# Editing a nanobody against a Larsenimonas STAS domain

The site on this STAS domain-containing protein from Larsenimonas posed a problem of mixed chemistry. Its surface is mostly helical, with leucine, valine and phenylalanine side chains lying among acidic and basic ones. A binder had to cover the nonpolar patches while leaving the neighbouring charges with either a partner or access to water.

Target sequence: MAESLFSRDGIELTAGDGRLCIAGAPDFDHAADLRNEGVEYLKTLEQGSRLTLDAEGVTNASSATLSVLLEWLRTANAASLEVAGVMLSPTLRGLATVTALDEVFDSV

Starting nanobody (VHH): QVQLVESGGGLVQAGGSLRLSCAASRSISGLVSMGWYRQAPGKQRELVADIIPGDILDYADSVKGRFTIARDNAKNTAYLQMNSLKPEDTAVYYCNALILVKKLPELWGQGTQVTVSS

Predicted complex (target, then binder):
């Protein structure tokens, strides 16, 4: 069952069932809260748990979302979680490609 | 192997400034990000500031407007300018670099103590 960790300004962060999902149009005014809420969730998971990071619902070319995803990946790796994938909206994938972050997210 | 060396920490009075430096021992191939984390006694390590691809700067809310991160690629060095320091900024500050190779390894410095007295 998914649980809402953050809901503000049309931005939603939900967690559960091995998924951490972000949607809406986040900017850097929201980045710290989104980052911290996701990190707290990741720290509740047992070592070896499977995790999907899902940003398919992000509608803007959100540098803030890419930054948040990167921190969640660091946290997941430090906690020895098994990252099954990082899912990006088409708009986010375009931004990730021009910044070479697509290679980072695809290397999980 | 590449090592990260922090410098510039110390004791300062509230309202003061410090500039931290993090020098890589050589150019880092595949560098994704360089940044600063801090850990106060009894607390978990937290992000302070980070430079991610595209020269995008990310700051913790608690330091926005007071701290500035910058990078000098010619010197393989990241800097953290810390202004208007508060006692709650007291922590060990760690330099971090994230590398684009399989499994995304991180490099960590040994840490530098920053103490802000009231």
């Amino acid at each position: 069952m998914a649980e809402s960790l953050f809901s503000r300004d049309g931005i939603e962060l939900t967690a559960g069932d091995g998924r951490l999902c972000i949607a809406g149009a986040p900017d850097f005014d929201h980045a710290a809260d989104l980052r911290n809420e996701g990190v707290e969730y990741l720290k509740t998971l047992e070592q070896g748990s499977r995790l999907t990071l899902d940003a398919e619902g992000v509608t803007n070319a959100s540098s803030a979302t890419l930054s948040v995803l990167l921190e969640w990946l660091r946290t997941a790796n430090a906690a020895s979680l098994e990252v099954a994938g990082v899912m990006l909206s088409p708009t986010l994938r375009g931004l990730a490609t021009v910044t070479a972050l697509d290679e980072v997210f695809d290397s999980v | 192997q590449v090592q990260l060396v922090e410098s510039g920490g110390g004791l300062v009075q509230a309202g003061g400034s410090l500039r931290l430096s993090c020098a890589a021992s050589r150019s880092i191939s595949g560098l994704v990000s360089m940044g600063w984390y801090r850990q106060a006694p009894g607390k978990q390590r937290e992000l302070v500031a980070d430079i991610i691809p595209g020269d995008i700067l990310d700051y913790a809310d608690s330091v926005k407007g007071r701290f500035t991160i910058a990078r000098d690629n010619a010197k393989n060095t990241a800097y953290l300018q810390m202004n208007s320091l508060k006692p709650e900024d007291t922590a060990v500050y760690y330099c971090n670099a994230l590398i684009l190779v399989k499994k995304l390894p991180e490099l960590w410095g040994q840490g530098t103590q920053v103490t802000v007295s009231s």

All structures and outcomes here reflect how a structure prediction model saw the interface, and none was measured in a laboratory. Residues are numbered sequentially along each chain, without an antibody numbering scheme.

In the starting model, the binder's CDR2 lay across target F28, S63, S67, L70, T99 and L101. CDR3 covered target L70, L73, R74, E103 and V104, and CDR1 also reached V104. From the framework, binder Y37 hydrogen-bonded to target E71 and R74. Each variant was made from the best design so far, called the incumbent, and compared with it.

## Variant 1: P105E

P105E, in CDR3, was predicted to improve binding by a large margin. Neither proline nor glutamate kept a consistent contact with the target, but the neighbours shifted. Binder L104 gained a backbone hydrogen bond to target N77 and lost contact with V104, while binder L100 moved from target E103 to S107. Binder D50 also came near the similarly charged target E71. Removing the proline may have let the loop settle differently. The variant became the incumbent.

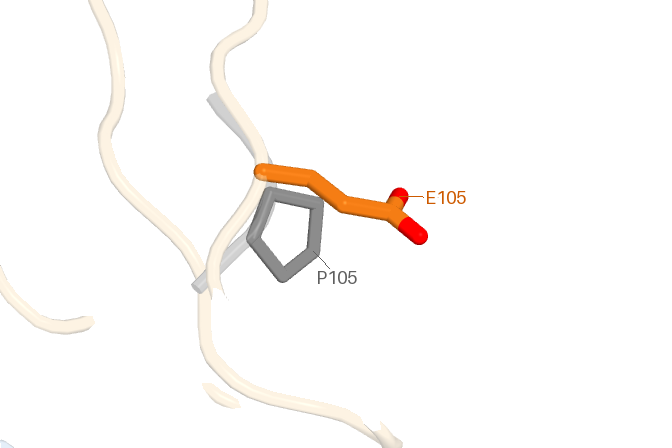
Close-up of P105E, with the old side chain gray and the new one orange; target residues, blue in these close-ups, are too distant to be drawn here. Dashes in these pictures mark polar contacts in a single prediction; the text follows the consensus of the predictions, so the two can differ.

## Variant 2: V32A

The CDR1 edit V32A came out far behind in the prediction. Valine had touched both target L70 and V104, whereas alanine reached only V104. In CDR2, binder I52 lost target S67, and I56 exchanged F28 for T99. Valine probably filled a nonpolar space and helped support the adjacent loop. The edit was dropped.

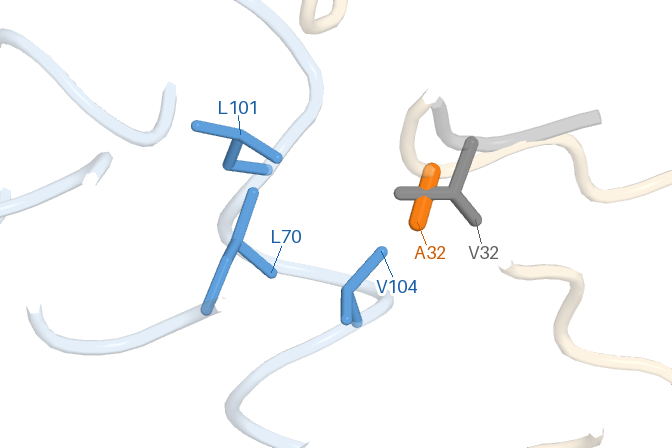
V32A with target L70, L101 and V104.

## Variant 3: D55G, L57M and D58N

Together, the CDR2 edits D55G, L57M and D58N improved predicted binding. Position 55 had no lasting target contact before or after, and methionine at 57 only grazed target F28, as leucine had. Asparagine at 58 kept the hydrogen bond to target S67 but gave up the aspartate's salt bridge with R35 and its packing against F28 and S67. The backbone of binder Y59 now hydrogen-bonded to R35, which may have compensated. No edit could be credited alone, and all three passed into the new incumbent.

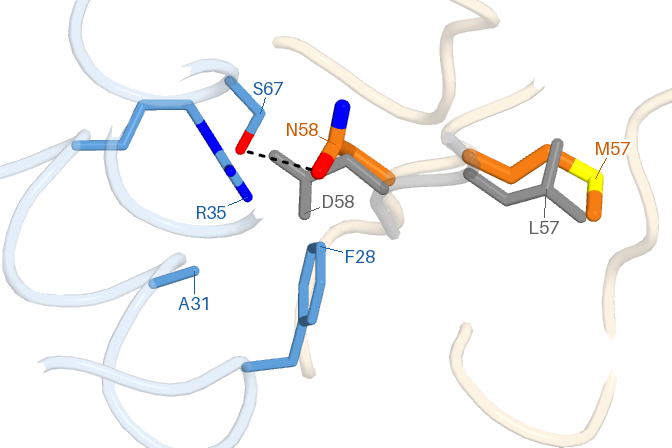
D58N and L57M with target F28, A31, R35 and S67.

## Variant 4: I56P

The predicted effect of I56P, in CDR2, was strongly negative. Isoleucine had rested against target F28 and S63, and with proline the model could not place the binder reliably. Proline has less nonpolar reach and restricts the backbone, either of which could have unsettled the loop. I56 was kept.

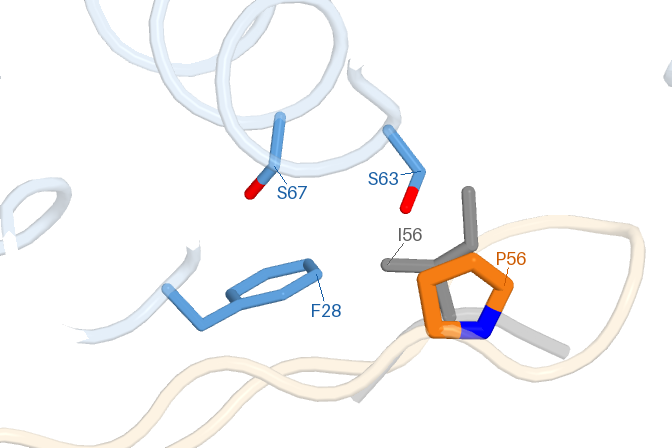
I56P with target F28, S63 and S67.

## Variant 5: V32A, G54E and L104H

Combining V32A in CDR1, G54E in CDR2 and L104H in CDR3 was far inferior by the score. In the incumbent, V32 met target L70 and V104, G54 brushed T99, and L104 lay against L73 with its backbone bonded to N77. The variant's binding mode was too uncertain to read new contacts from. V32A had already been costly alone, so the part played by the other two edits stayed unknown. None was retained.

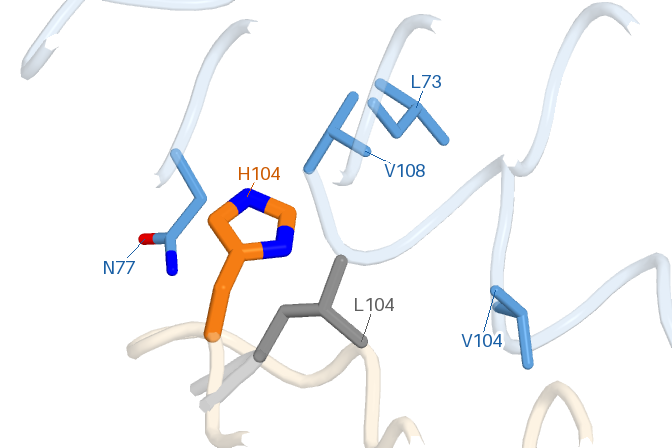
L104H with target L73, N77, V104 and V108.

## Variant 6: S33V, N58G and L104F

Predicted binding was greatly reduced by S33V in CDR1, N58G in CDR2 and L104F in CDR3. Binder S33 had been in marginal contact with target L70, and N58 had hydrogen-bonded to S67. Glycine removed that polar side chain, while phenylalanine put a bulky ring where leucine had met target L73. No dependable complex emerged, and the loss could not be assigned to one edit. The incumbent stood.

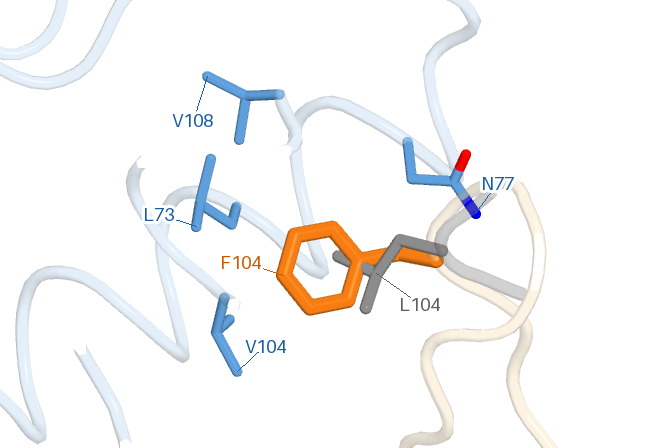
L104F with target L73, N77, V104 and V108.

## Variant 7: L100I

L100I, in CDR3, was predicted to impair binding substantially. Isoleucine touched target V104 and S107 just as leucine had, and the only contact lost was the backbone hydrogen bond from binder Y59 to target R35. The local contacts did not explain so large a drop, though branching nearer the backbone may have strained the loop. Leucine stayed.

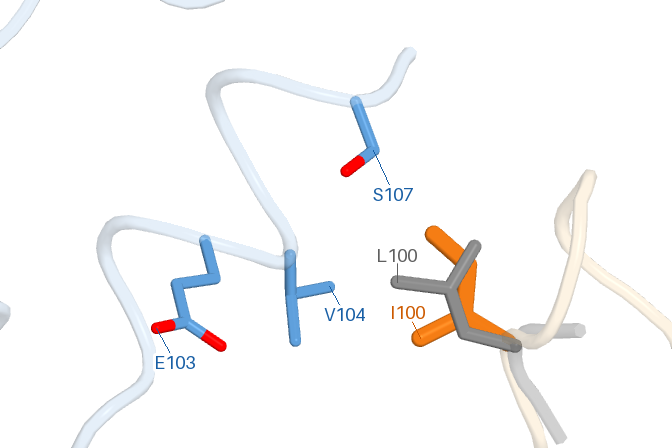
L100I with target E103, V104 and S107.

## Variant 8: E106Q

With E106Q in CDR3, the design came out far behind in the prediction. Glutamate had lain along target R74 and formed a salt bridge with it. Glutamine kept the packing and made hydrogen bonds to the R74 backbone and to N77. Because the two side chains are nearly the same size, the result suggested that charge mattered here more than the new neutral bonds. E106 was retained.

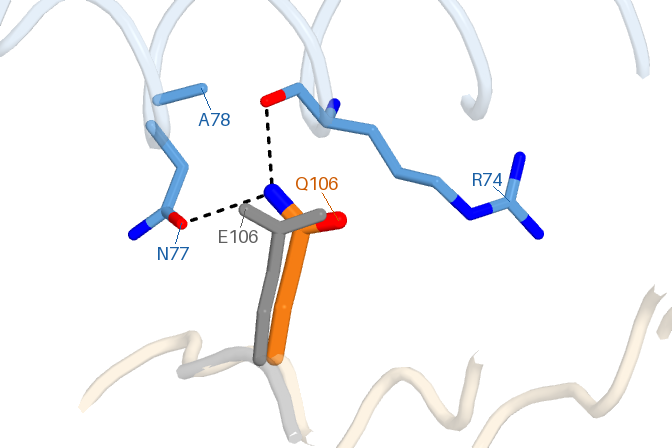
E106Q with target R74, N77 and A78.

## Variant 9: L104Q

The CDR3 edit L104Q had a large negative effect on predicted binding. Leucine had offered a nonpolar surface to target L73, alongside its backbone bond to N77. With glutamine, the binder's placement became uncertain. An amide is probably a poor partner for that leucine patch, and the edit was discarded.

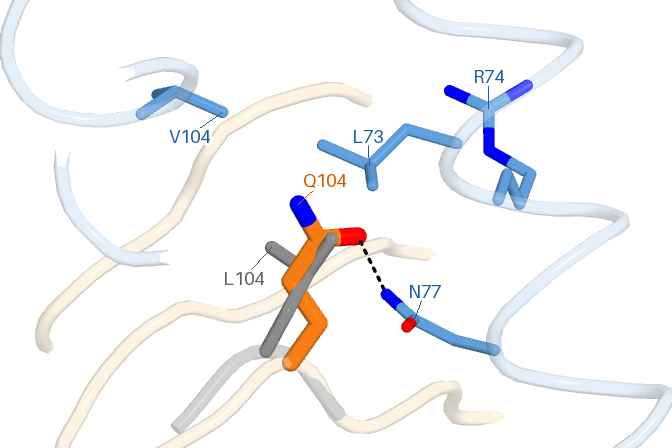
L104Q with target L73, R74, N77 and V104.

## Variant 10: G54L

G54L, in CDR2, was markedly inferior by the score. Leucine made firm contact with target T99, which glycine had only skimmed, and no other contact changed. The contacts therefore did not account for the loss. The loop may need a backbone shape that glycine adopts more easily than other residues. G54 remained.

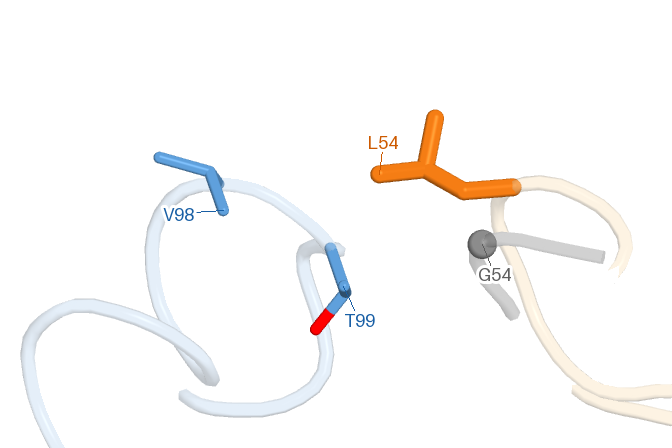
G54L with target V98 and T99.

## Variant 11: L104N

Predicted binding fell sharply with L104N in CDR3. As with glutamine, the model found no convincing arrangement to replace the one in which leucine met target L73. Asparagine is close to leucine in shape but polar, so the two amide variants together pointed to a need for nonpolar character. The incumbent was unchanged.

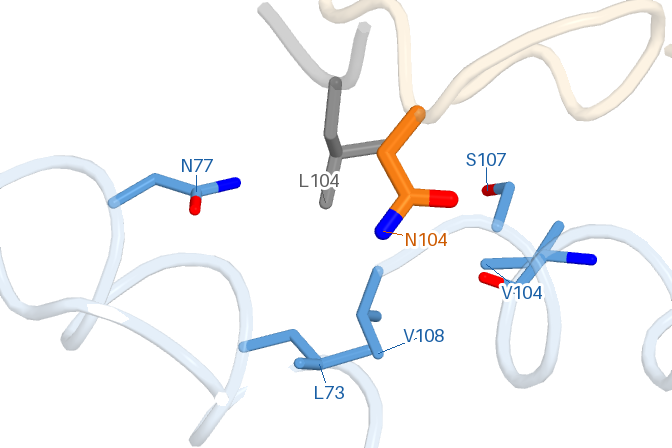
L104N with target L73, N77, V104, S107 and V108.

## Variant 12: G54R

G54R, in CDR2, was predicted to impair binding severely. Arginine went beyond glycine's faint contact, lying against target T99 and hydrogen-bonding to the V98 backbone. Elsewhere, binder Y59 lost its bond to target R35, and binder D61 moved away from the acidic target D33. A nonpolar and a charged side chain had now each added contact here and fared worse, consistent with a loop that needs glycine. The edit was dropped.

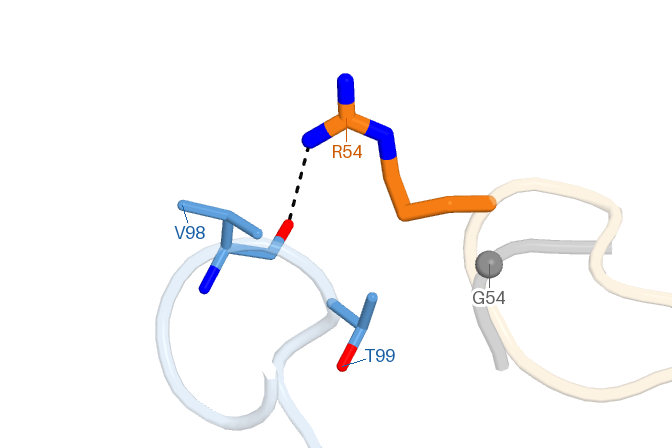
G54R with target V98 and T99.

## Variant 13: S29D, N58D and E106D

The combination of S29D in CDR1, N58D in CDR2 and E106D in CDR3 came out behind in the prediction. Position 29 stayed off the target. Aspartate at 58 kept the hydrogen bond to target S67 and restored both the R35 salt bridge and the packing against F28 and S67. The shorter acid at 106 still paired with target R74. These contacts gave no clear reason for the decline, and no edit was isolated. All three were set aside.

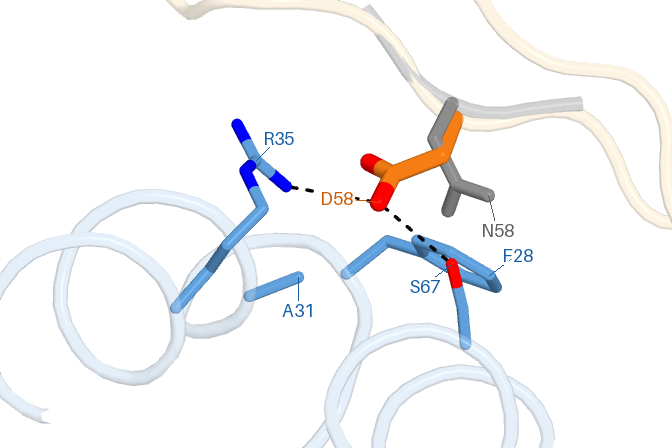
N58D with target F28, A31, R35 and S67.

## Variant 14: N96F

For N96F, at the base of CDR3, the predicted effect was heavily negative. Asparagine had been just within reach of target R74, whereas phenylalanine made no persistent target contact. The bond from binder Y59 to target R35 also disappeared. The ring may have disturbed the binder's own packing, although the contacts could not establish this. N96 was kept.

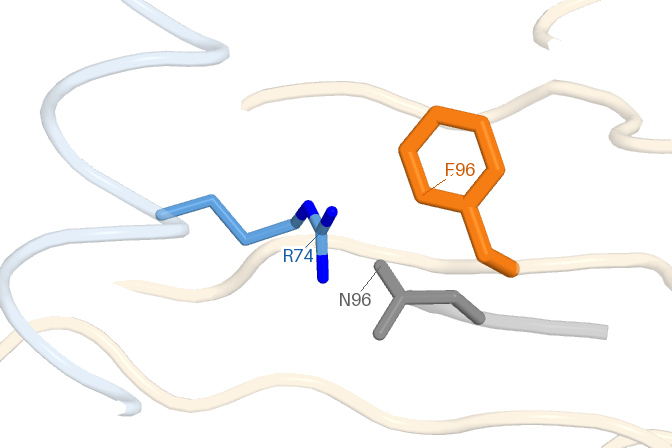
N96F with target R74.

## Variant 15: P53R

P53R, in CDR2, was predicted to improve binding. Proline had touched target L101. Arginine kept that contact, extended along A100, hydrogen-bonded to the A100 backbone and formed a salt bridge with E103. In CDR3, binder L100 returned from target S107 to E103, and binder L104 regained target V104. Arginine seemed to suit this spot because its hydrocarbon stem could cover nonpolar residues while its charged tip reached an acid. The variant became the incumbent.

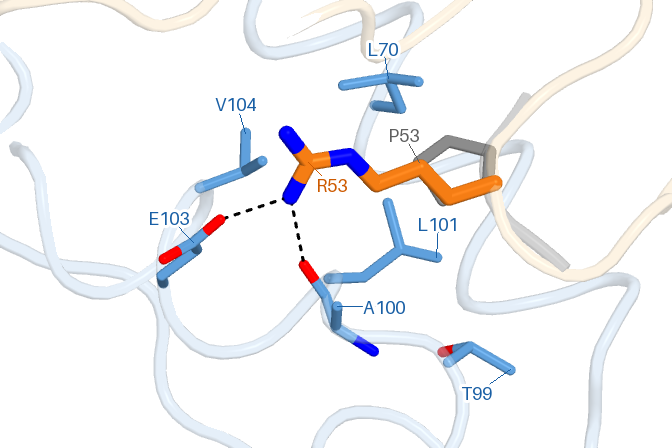
P53R with target L70, T99, A100, L101, E103 and V104.

## Variant 16: L98E

The CDR3 edit L98E reduced predicted binding. Leucine had spanned target L70 and R74, while glutamate left L70 and formed a salt bridge with R74. That arginine also gained a hydrogen bond from binder S33 and a salt bridge with binder D50. However, binder V32 lost target L70, and binder Y37 lost its hydrogen bond and packing with E71. The extra polar pairing apparently did not repay those losses, and L98 stayed.

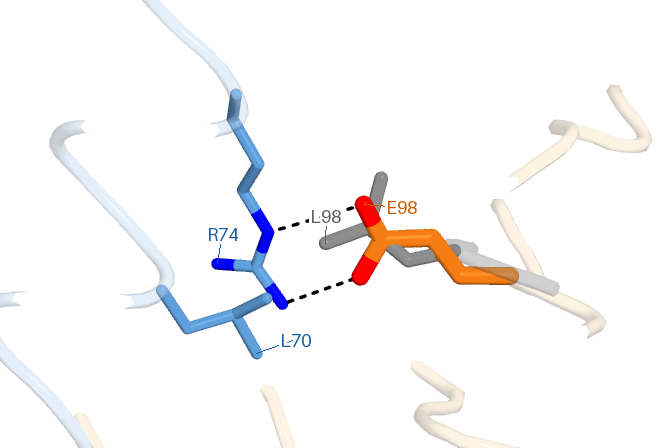
L98E with target L70 and R74.

## Variant 17: I56L, Y59R and L100M

I56L and Y59R in CDR2, with L100M in CDR3, were far inferior by the score. Leucine at 56 kept target S63 but traded F28 for T99. Arginine at 59 lacked the backbone bond to target R35, and methionine at 100 kept V104 but traded E103 for S107.

Binder I52 and N58 picked up target L101 and F28, respectively, but framework Q44 lost its bond to target K43 and L47 lost R35. Binder D61 approached the acidic target D29, while D50 moved away from E71. This spread of changes suggested a shift of the whole binder that could not be traced to one edit. None was carried forward.

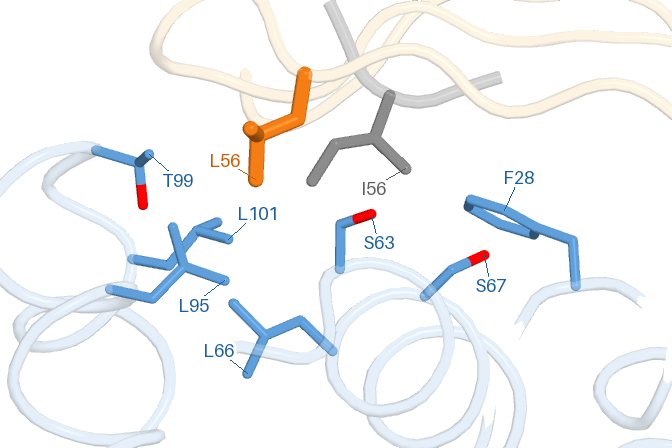
I56L with target F28, S63, L66, S67, L95, T99 and L101.

## The final design

The best design overall was variant 15, carrying P53R, D55G, L57M, D58N and P105E. It came out far ahead of the start in the prediction, with a confidently modelled interface.

Final sequence: QVQLVESGGGLVQAGGSLRLSCAASRSISGLVSMGWYRQAPGKQRELVADIIRGGIMNYADSVKGRFTIARDNAKNTAYLQMNSLKPEDTAVYYCNALILVKKLEELWGQGTQVTVSS

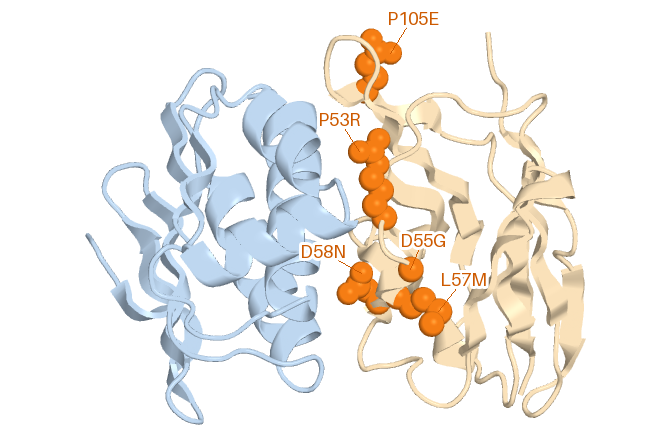
The final complex, with the target pale blue, the binder pale orange and the side chains that differ from the start as orange spheres.

## What this target wants from a binder

The predictions favor nonpolar cover over target L70, L73 and V104, supplied by binder V32, I52, L98, L100 and L104, with I56 against target F28 and S63. Shape appeared to matter too, since alanine at 32, proline at 56 and even isoleucine at 100 were costly.

Around that patch, they favor an acid at binder 106 facing target R74 and an arginine at 53 reaching target A100 and E103. The final model also kept hydrogen bonds from binder Y37 to target E71 and R74, from N58 to S67 and from the Y59 backbone to R35. Glycine at 54 and glutamate in place of proline at 105 were preferred, probably for their effects on loop shape.

The predictions argue against polar replacements for binder L98 or L104, a neutral amide at 106, large side chains at 54 and phenylalanine at 96. A new hydrogen bond or salt bridge did not by itself improve predicted binding, and it was most promising where the existing nonpolar contact was preserved and extended.